Reading a minibinder interface on a DUF5655 protein

A tryptophan lies exposed on a strand of our target, a DUF5655 domain-containing protein from Actinomycetota. Other aromatic side chains keep it company, and the loops nearby are rich in arginine. The structures and binding effects described here all come from computation, not experiment.

Target sequence: MDLDEYFSTGPAHERPVFDAVMAALEPVGPVHVEPVSVGIFLKRAQTFAQLRPMTRWESLSFWLPREERHPLITRKVNRYGDRWWHVANVRDPTDVDDRLATWLAEAYHLAPE

Starting binder: QSLEEELSILIQANIELMHLWDFQPSSEKALAILKEAGKKSPYGLRIYKKIEKLASKLSPKELIDKAMEELDKTMDKLNLAYEDEEKAKEANQ

In silico complex, binder last:
């Protein structure tokens, strides 16, 4: 499934948020984008971040090597091994602030190539 | 069990299914992940039983994909309920 096919059936708020996330990642390096039925997996060798559409927001999720706090991260940050999975409730592109962009870059570099 | 604990259990299952998707998709392992969530949560149990019925009909990747979809639907509903509760508390303050 390509991105245009994926977005043709998704909620209207998904594409603008995806564009903001990709803009934040553009200066960091190449990203493999895998659209699946539940959303978009952002990958190097492994998934380092995801976008998953919810009714009222996009769930932007990513790995960090520590637990971080942010107003849009309203759920428990779950540990898996030496990494913590963060889930941010992103309602529009402006929610992708400098802190989230910095953490996306860190998640990218945390991922194996 | 609190709403926050329920969400954490479902998020944990979703993380494990994502890793299974990335490395070596397996219906047996997908069902084991959901079964463990089901021991801790009635939401997890419902999802496990639903996915178990599909296991003979779907490939491992299709089964994992369907499992993630069911987890997302359930978490979306729980998140909406939690957000509505928080708005009600703020209105009463």
């Amino acid at each position: 499934m390509d991105l245009d096919e994926y977005f043709s059936t998704g909620p209207a708020h998904e594409r603008p948020v995806f564009d903001a996330v990709m803009a934040a990642l553009e200066p960091v390096g190449p990203v493999h984008v895998e659209p699946v039925s539940v959303g978009i997996f952002l990958k190097r060798a492994q998934t380092f971040a995801q976008l998953r559409p919810m009714t009222r927001w996009e769930s932007l999720s990513f790995w960090l090597p520590r637990e971080e706090r942010h107003p849009l991260i309203t759920r428990k940050v779950n540990r898996y091994g030496d990494r913590w999975w963060h889930v941010a409730n992103v309602r529009d592109p402006t929610d992708v602030d400098d802190r989230l962009a910095t953490w996306l870059a860190e998640a990218y570099h945390l991922a194996p190539e | 069990q609190s709403l926050e604990e329920e969400l954490s259990i479902l998020i944990q299952a979703n993380i494990e299914l994502m890793h299974l998707w990335d490395f070596q998709p397996s219906s047996e392992k997908a069902l084991a992940i959901l079964k463990e969530a089901g021991k801790k949560s009635p939401y997890g149990l419902r999802i496990y039983k639903k996915i178990e019925k599909l296991a003979s009909k779907l490939s491992p990747k299709e089964l994992i994909d369907k499992a993630m979809e069911e987890l997302d639907k359930t978490m979306d509903k729980l998140n909406l309920a939690y957000e509505d509760e928080e708005k009600a508390k703020e209105a009463n303050q």

That tryptophan is Trp85, which forms an aromatic patch with the target's Trp63 and Tyr80. The binder lays helix 1 across this patch, while helix 4 runs from the target's Ser37 past Arg52 to the loop spanning Met54 to Trp57. Each round makes a change to the binder and compares the variant with the parent, the best design so far.

Round 1: what does M68Q, in helix 4, do?

Result: it is predicted to leave binding about the same. Methionine rests against the target's Val38 and Phe41, while the more polar glutamine keeps only Val38. Losing the contact with the ring appears to cost little, and the starting design remains the parent.

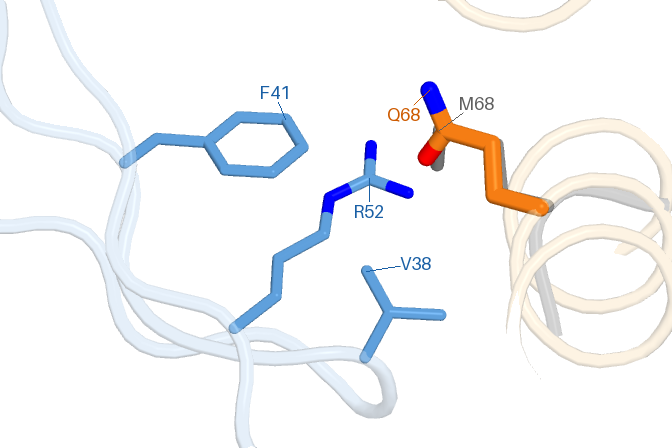
M68Q, with the old side chain in gray, the new one in orange, and target residues Val38, Phe41 and Arg52 in blue. In every panel, a dashed line is a polar contact in that particular model; the text follows the consensus of the predictions, so the two can differ.

Round 2: how does K87W, far along helix 4, fare?

Result: predicted binding hardly moves, so the parent stays. Lysine puts a positive charge near the target's Arg56. Tryptophan removes it but finds no lasting contact of its own, which suggests the repulsion is a minor burden.

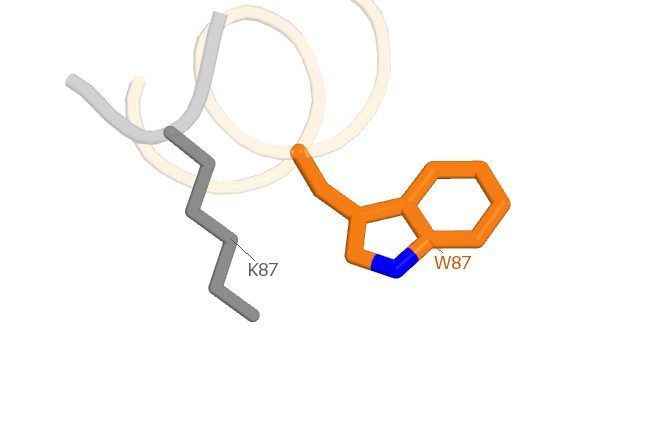
K87W, with the old binder laid onto the new pose and no target residue close enough to draw.

Round 3: does L80I, also in helix 4, make a difference?

Result: the change is predicted to boost binding, and this variant becomes the parent. Leucine and isoleucine both lie against the target's Thr55 and Arg56, so the contacts alone do not explain the gain. Isoleucine branches closer to the backbone and may fit this loop more snugly.

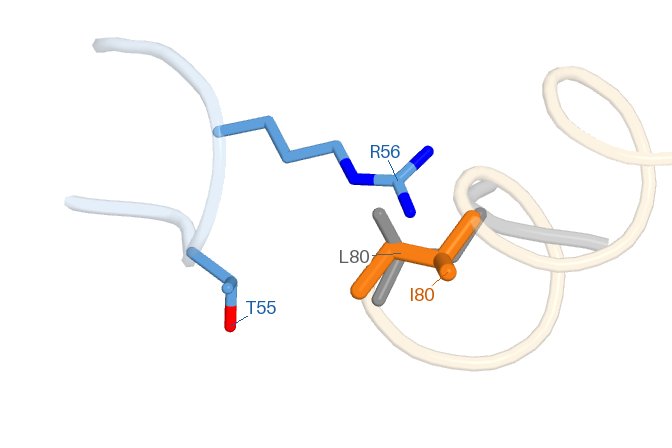
L80I beside the target's Thr55 and Arg56.

Round 4: what happens with D72H, in the middle of helix 4?

Result: modelled binding holds level, and the change is not kept. Aspartate forms a salt bridge with the target's Arg52 and nestles against it and Met54. Histidine gives up the bridge but still touches both, adds contact with Val38 and Pro53, and hydrogen bonds to the Pro53 backbone. The broader fit may offset the lost charge pairing.

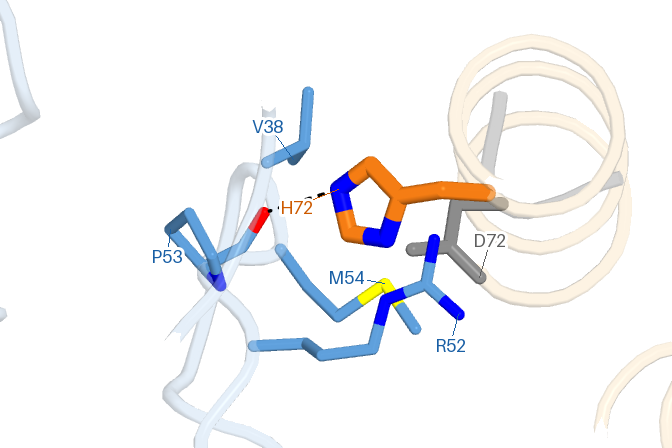
D72H among target residues Val38, Arg52, Pro53 and Met54.

Round 5: what about D76T, a turn further along?

Result: it is predicted to diminish binding sharply, so Asp76 stays. Aspartate sits against the target's Met54 and Thr55 and hydrogen bonds to both the backbone and the side chain of Thr55. Threonine retains only the Met54 contact, and some packing elsewhere is lost too. The likely cause is that its short, neutral side chain cannot grip the loop as a carboxylate does.

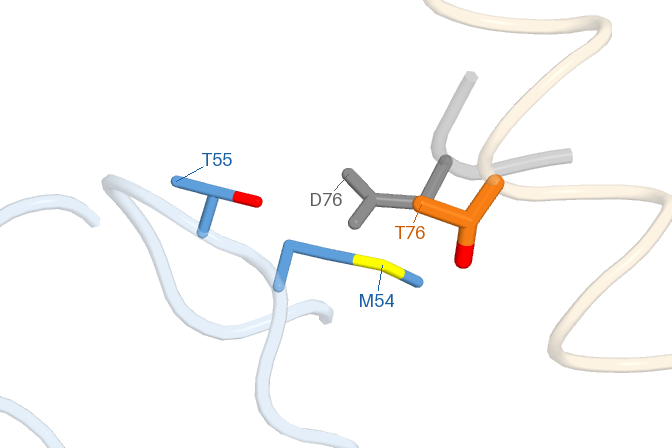
D76T next to the target's Met54 and Thr55.

Round 6: over in helix 1, what comes of F23Y?

Result: no real shift in binding is predicted. Phenylalanine leans on the target's Gln46, and tyrosine does the same while adding a hydrogen bond to it. Such a bond may merely replace one with water. The parent keeps Phe23.

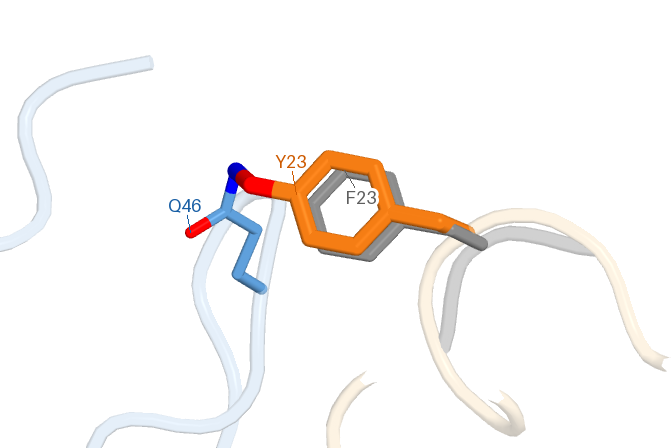
F23Y alongside the target's Gln46.

Round 7: back in helix 4, how does D72S compare?

Result: serine is predicted to diminish binding and is set aside. It hydrogen bonds to the target's Arg52, but loses aspartate's salt bridge and its close fit against Arg52 and Met54. Since histidine is tolerated without the bridge, the trouble may be that serine gives up the charge and is too small to compensate through packing.

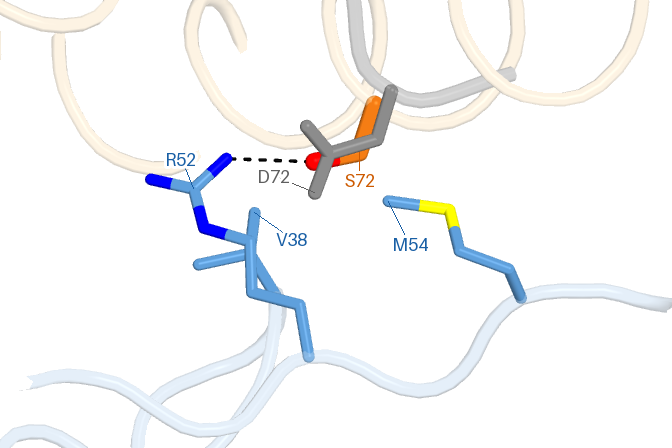
D72S with target residues Val38, Arg52 and Met54.

Round 8: what is the effect of D65L, early in helix 4?

Result: leucine is predicted to boost binding, and it joins Ile80 in the new parent. Aspartate hydrogen bonds to the target's Ser37, whereas leucine settles against Val36. Covering this nonpolar side chain is plausibly worth more than an exposed hydrogen bond. Contacts also shift elsewhere, with the binder's Asp22 meeting the target's Gln46 and the binder's Glu16 leaving the target's Tyr80, so the effect may not be purely local.

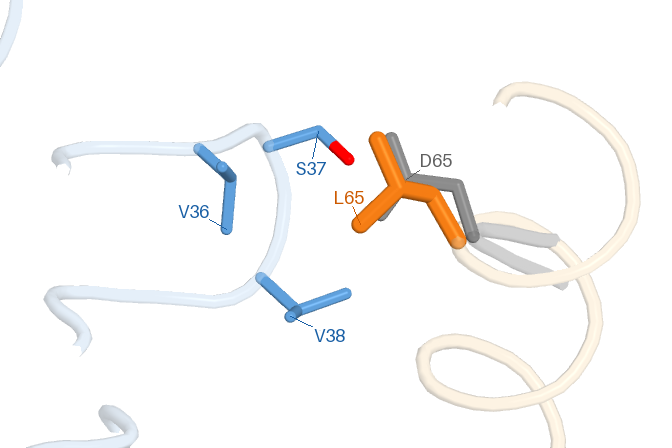
D65L near the target's Val36, Ser37 and Val38.

Round 9: where does N79D, in helix 4, lead?

Result: computed binding is much like the parent's, and Asn79 remains. Both side chains touch the target's Trp57, and the hydrogen bond to its Arg75 becomes a salt bridge. The added attraction may be cancelled by the cost of stripping water from a charged group.

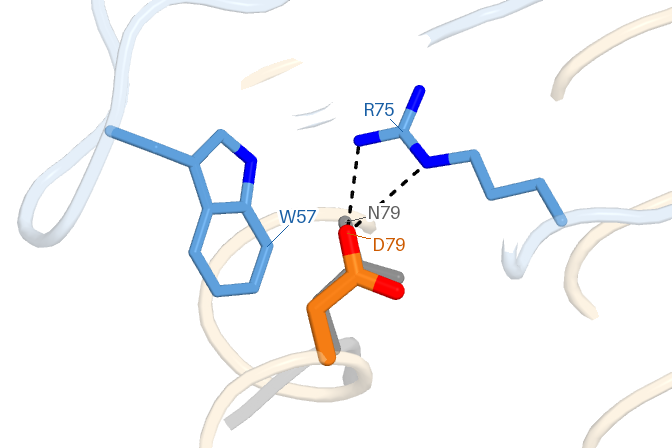
N79D with the target's Trp57 and Arg75.

Round 10: how does helix 1 respond to F23N?

Result: binding is predicted to hold steady, leaving the parent in place. Asparagine trades the ring's packing against the target's Gln46 for a hydrogen bond to the same residue. With phenylalanine, tyrosine and asparagine all faring alike, this position looks permissive.

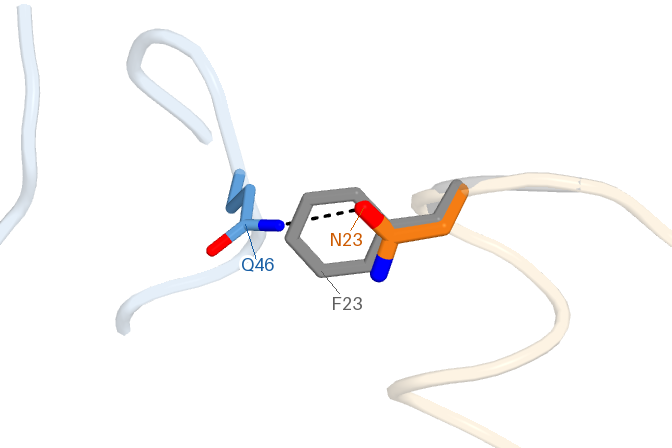
F23N beside the target's Gln46.

Round 11: does E83D, late in helix 4, matter?

Result: the prediction is essentially a tie, so Glu83 stays. Glutamate forms salt bridges with the target's Arg56 and Arg91, while the shorter aspartate reaches only Arg56. Either the Arg91 pairing adds little, or gains elsewhere make up for it, such as a bridge from the binder's Glu4 to the target's Arg75.

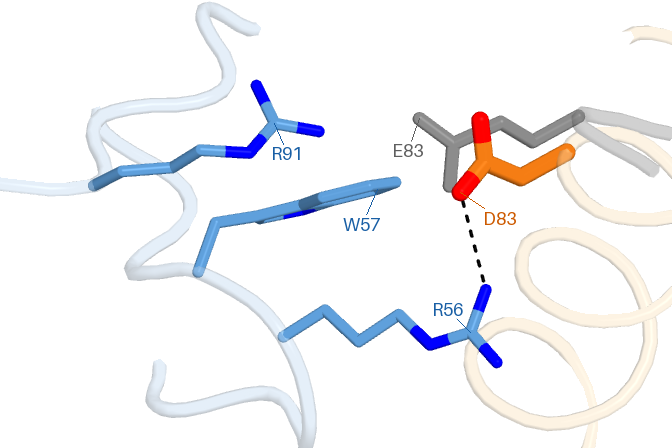
E83D with target residues Arg56, Trp57 and Arg91.

Round 12: what follows from W21E, in helix 1?

Result: predicted binding is about unchanged, and the parent stands. Tryptophan covers the target's Glu34, Val36 and Phe41 and hydrogen bonds to Glu34. Glutamate keeps the Phe41 contact and pairs with the target's Lys43, though it brings a like charge close to Glu34. Meanwhile the binder's Lys61 forms a salt bridge with Glu34, so new charge pairs may balance the lost packing.

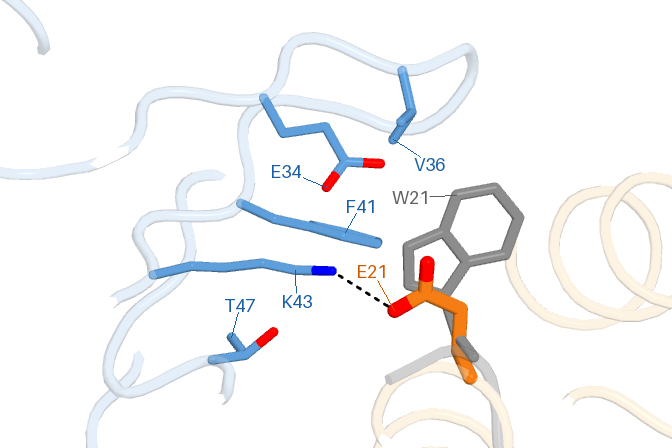
W21E among the target's Glu34, Val36, Phe41, Lys43 and Thr47.

Round 13: what does I11E do, earlier in the same helix?

Result: it is predicted neither to boost nor to diminish binding appreciably, and is not carried forward. Isoleucine lies against the target's Arg75 and Asn78. Glutamate instead makes a salt bridge with Arg75, hydrogen bonds to Trp85, and touches Trp85 and Val87. This mixed patch of the target seems to accept either kind of chemistry.

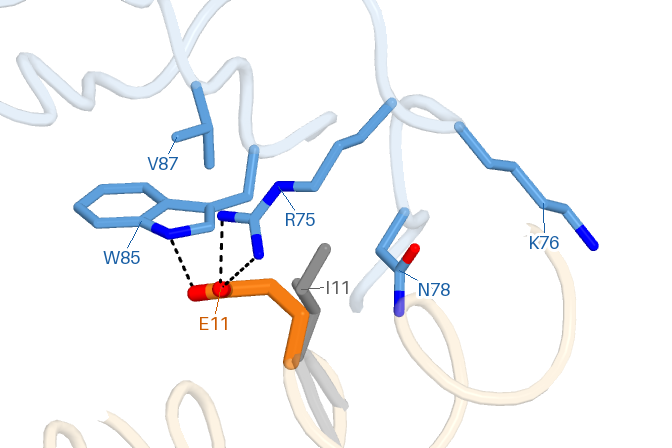
I11E with target residues Arg75, Lys76, Asn78, Trp85 and Val87.

Round 14: how does M68F, in helix 4, turn out?

Result: modelled binding stays close to the parent's, and Met68 is retained. Phenylalanine meets the same target residues as methionine does in this parent: Val38, Phe41 and Arg52. The ring finds no new partner, and the binder's Trp21 loses touch with the target's Val36, so the extra bulk seems to buy nothing.

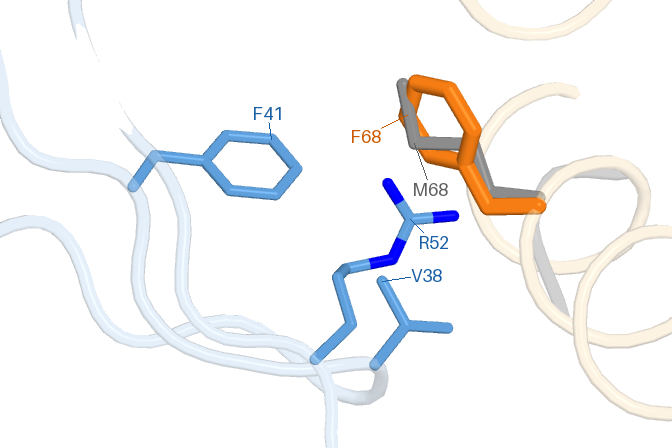
M68F against the target's Val38, Phe41 and Arg52.

Round 15: what about Y82F, further along helix 4?

Result: little difference in binding is expected, and the parent is unchanged. Tyrosine only grazes the target's Arg75. Without the hydroxyl, the ring rests more fully against it, but this edge contact apparently carries little weight.

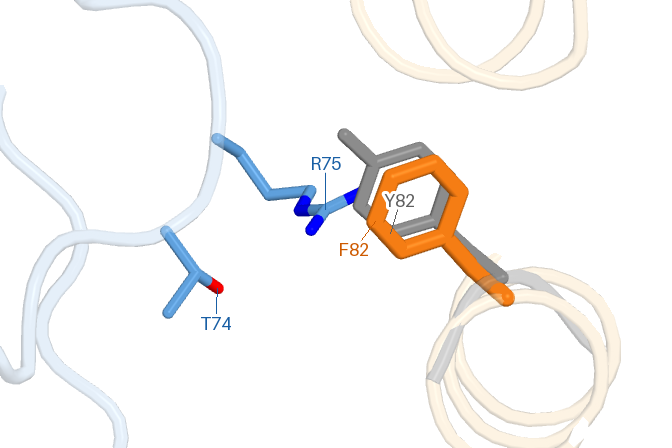
Y82F near the target's Thr74 and Arg75.

Round 16: what happens with I15V, in the middle of helix 1?

Result: the variant is predicted to bind about as well as the parent, which keeps Ile15. Valine is a carbon smaller yet still reaches the target's Trp63, Tyr80 and Trp85, which probably explains the tolerance. Nearby, the binder's Gln12 exchanges its hydrogen bond to the target's Asn78 for contact with Tyr80.

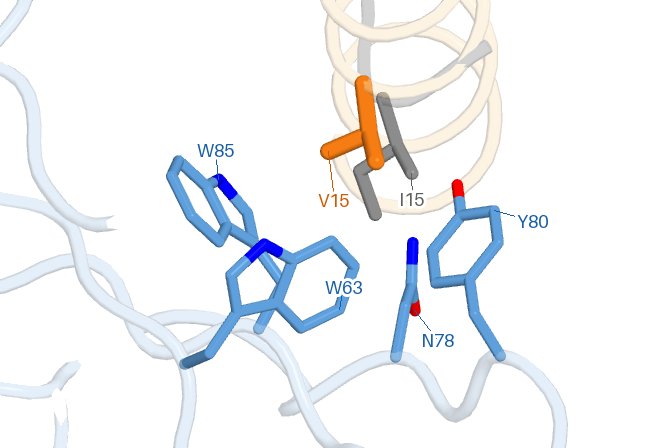
I15V with target residues Trp63, Asn78, Tyr80 and Trp85.

The best design overall is the starting binder with D65L+L80I. Together these changes are predicted to boost binding greatly, and the interface is modelled with confidence.

Final binder: QSLEEELSILIQANIELMHLWDFQPSSEKALAILKEAGKKSPYGLRIYKKIEKLASKLSPKELILKAMEELDKTMDKLNIAYEDEEKAKEANQ

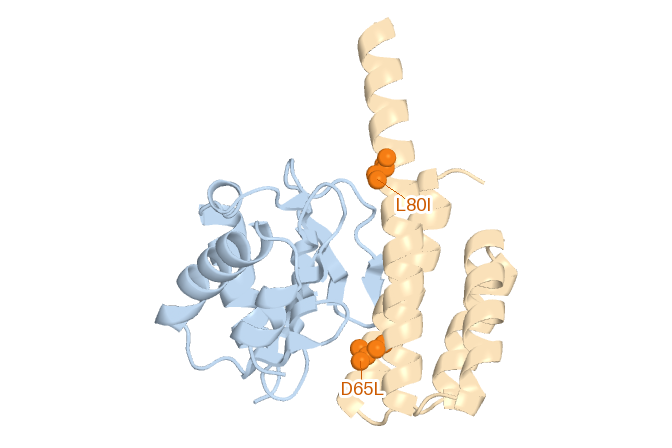
The whole final complex, with the target in pale blue, the binder in pale orange, and the side chains changed by D65L+L80I as orange spheres.

So what does this target want from a binder? Along helix 4, the predictions favor an aspartate at position 76 that hydrogen bonds to the target's Thr55, isoleucine at 80 against Thr55 and Arg56, and a nonpolar leucine at 65 over Val36. Position 72 does best with either an acid that pairs with the target's Arg52 or a side chain, such as histidine, that fills the space around it.

In helix 1, the modelled interface rests on nonpolar Ile15 and Met18 over the target's aromatic patch. Around them, the binder's Ser8 and Gln12 hydrogen bond to the target's Asn78, and the binder's Asp22 engages the target's Lys43 and Thr47. Of these binder positions only 15 is varied here, so their importance is inferred from the structure.

Binder positions 11, 15, 21, 23, 68, 79, 82, 83 and 87 tolerate the replacements tried, and an extra hydrogen bond or salt bridge among them brings no clear predicted gain. What the predictions warn against is trading the central aspartates for small neutral side chains: serine at 72 and, above all, threonine at 76.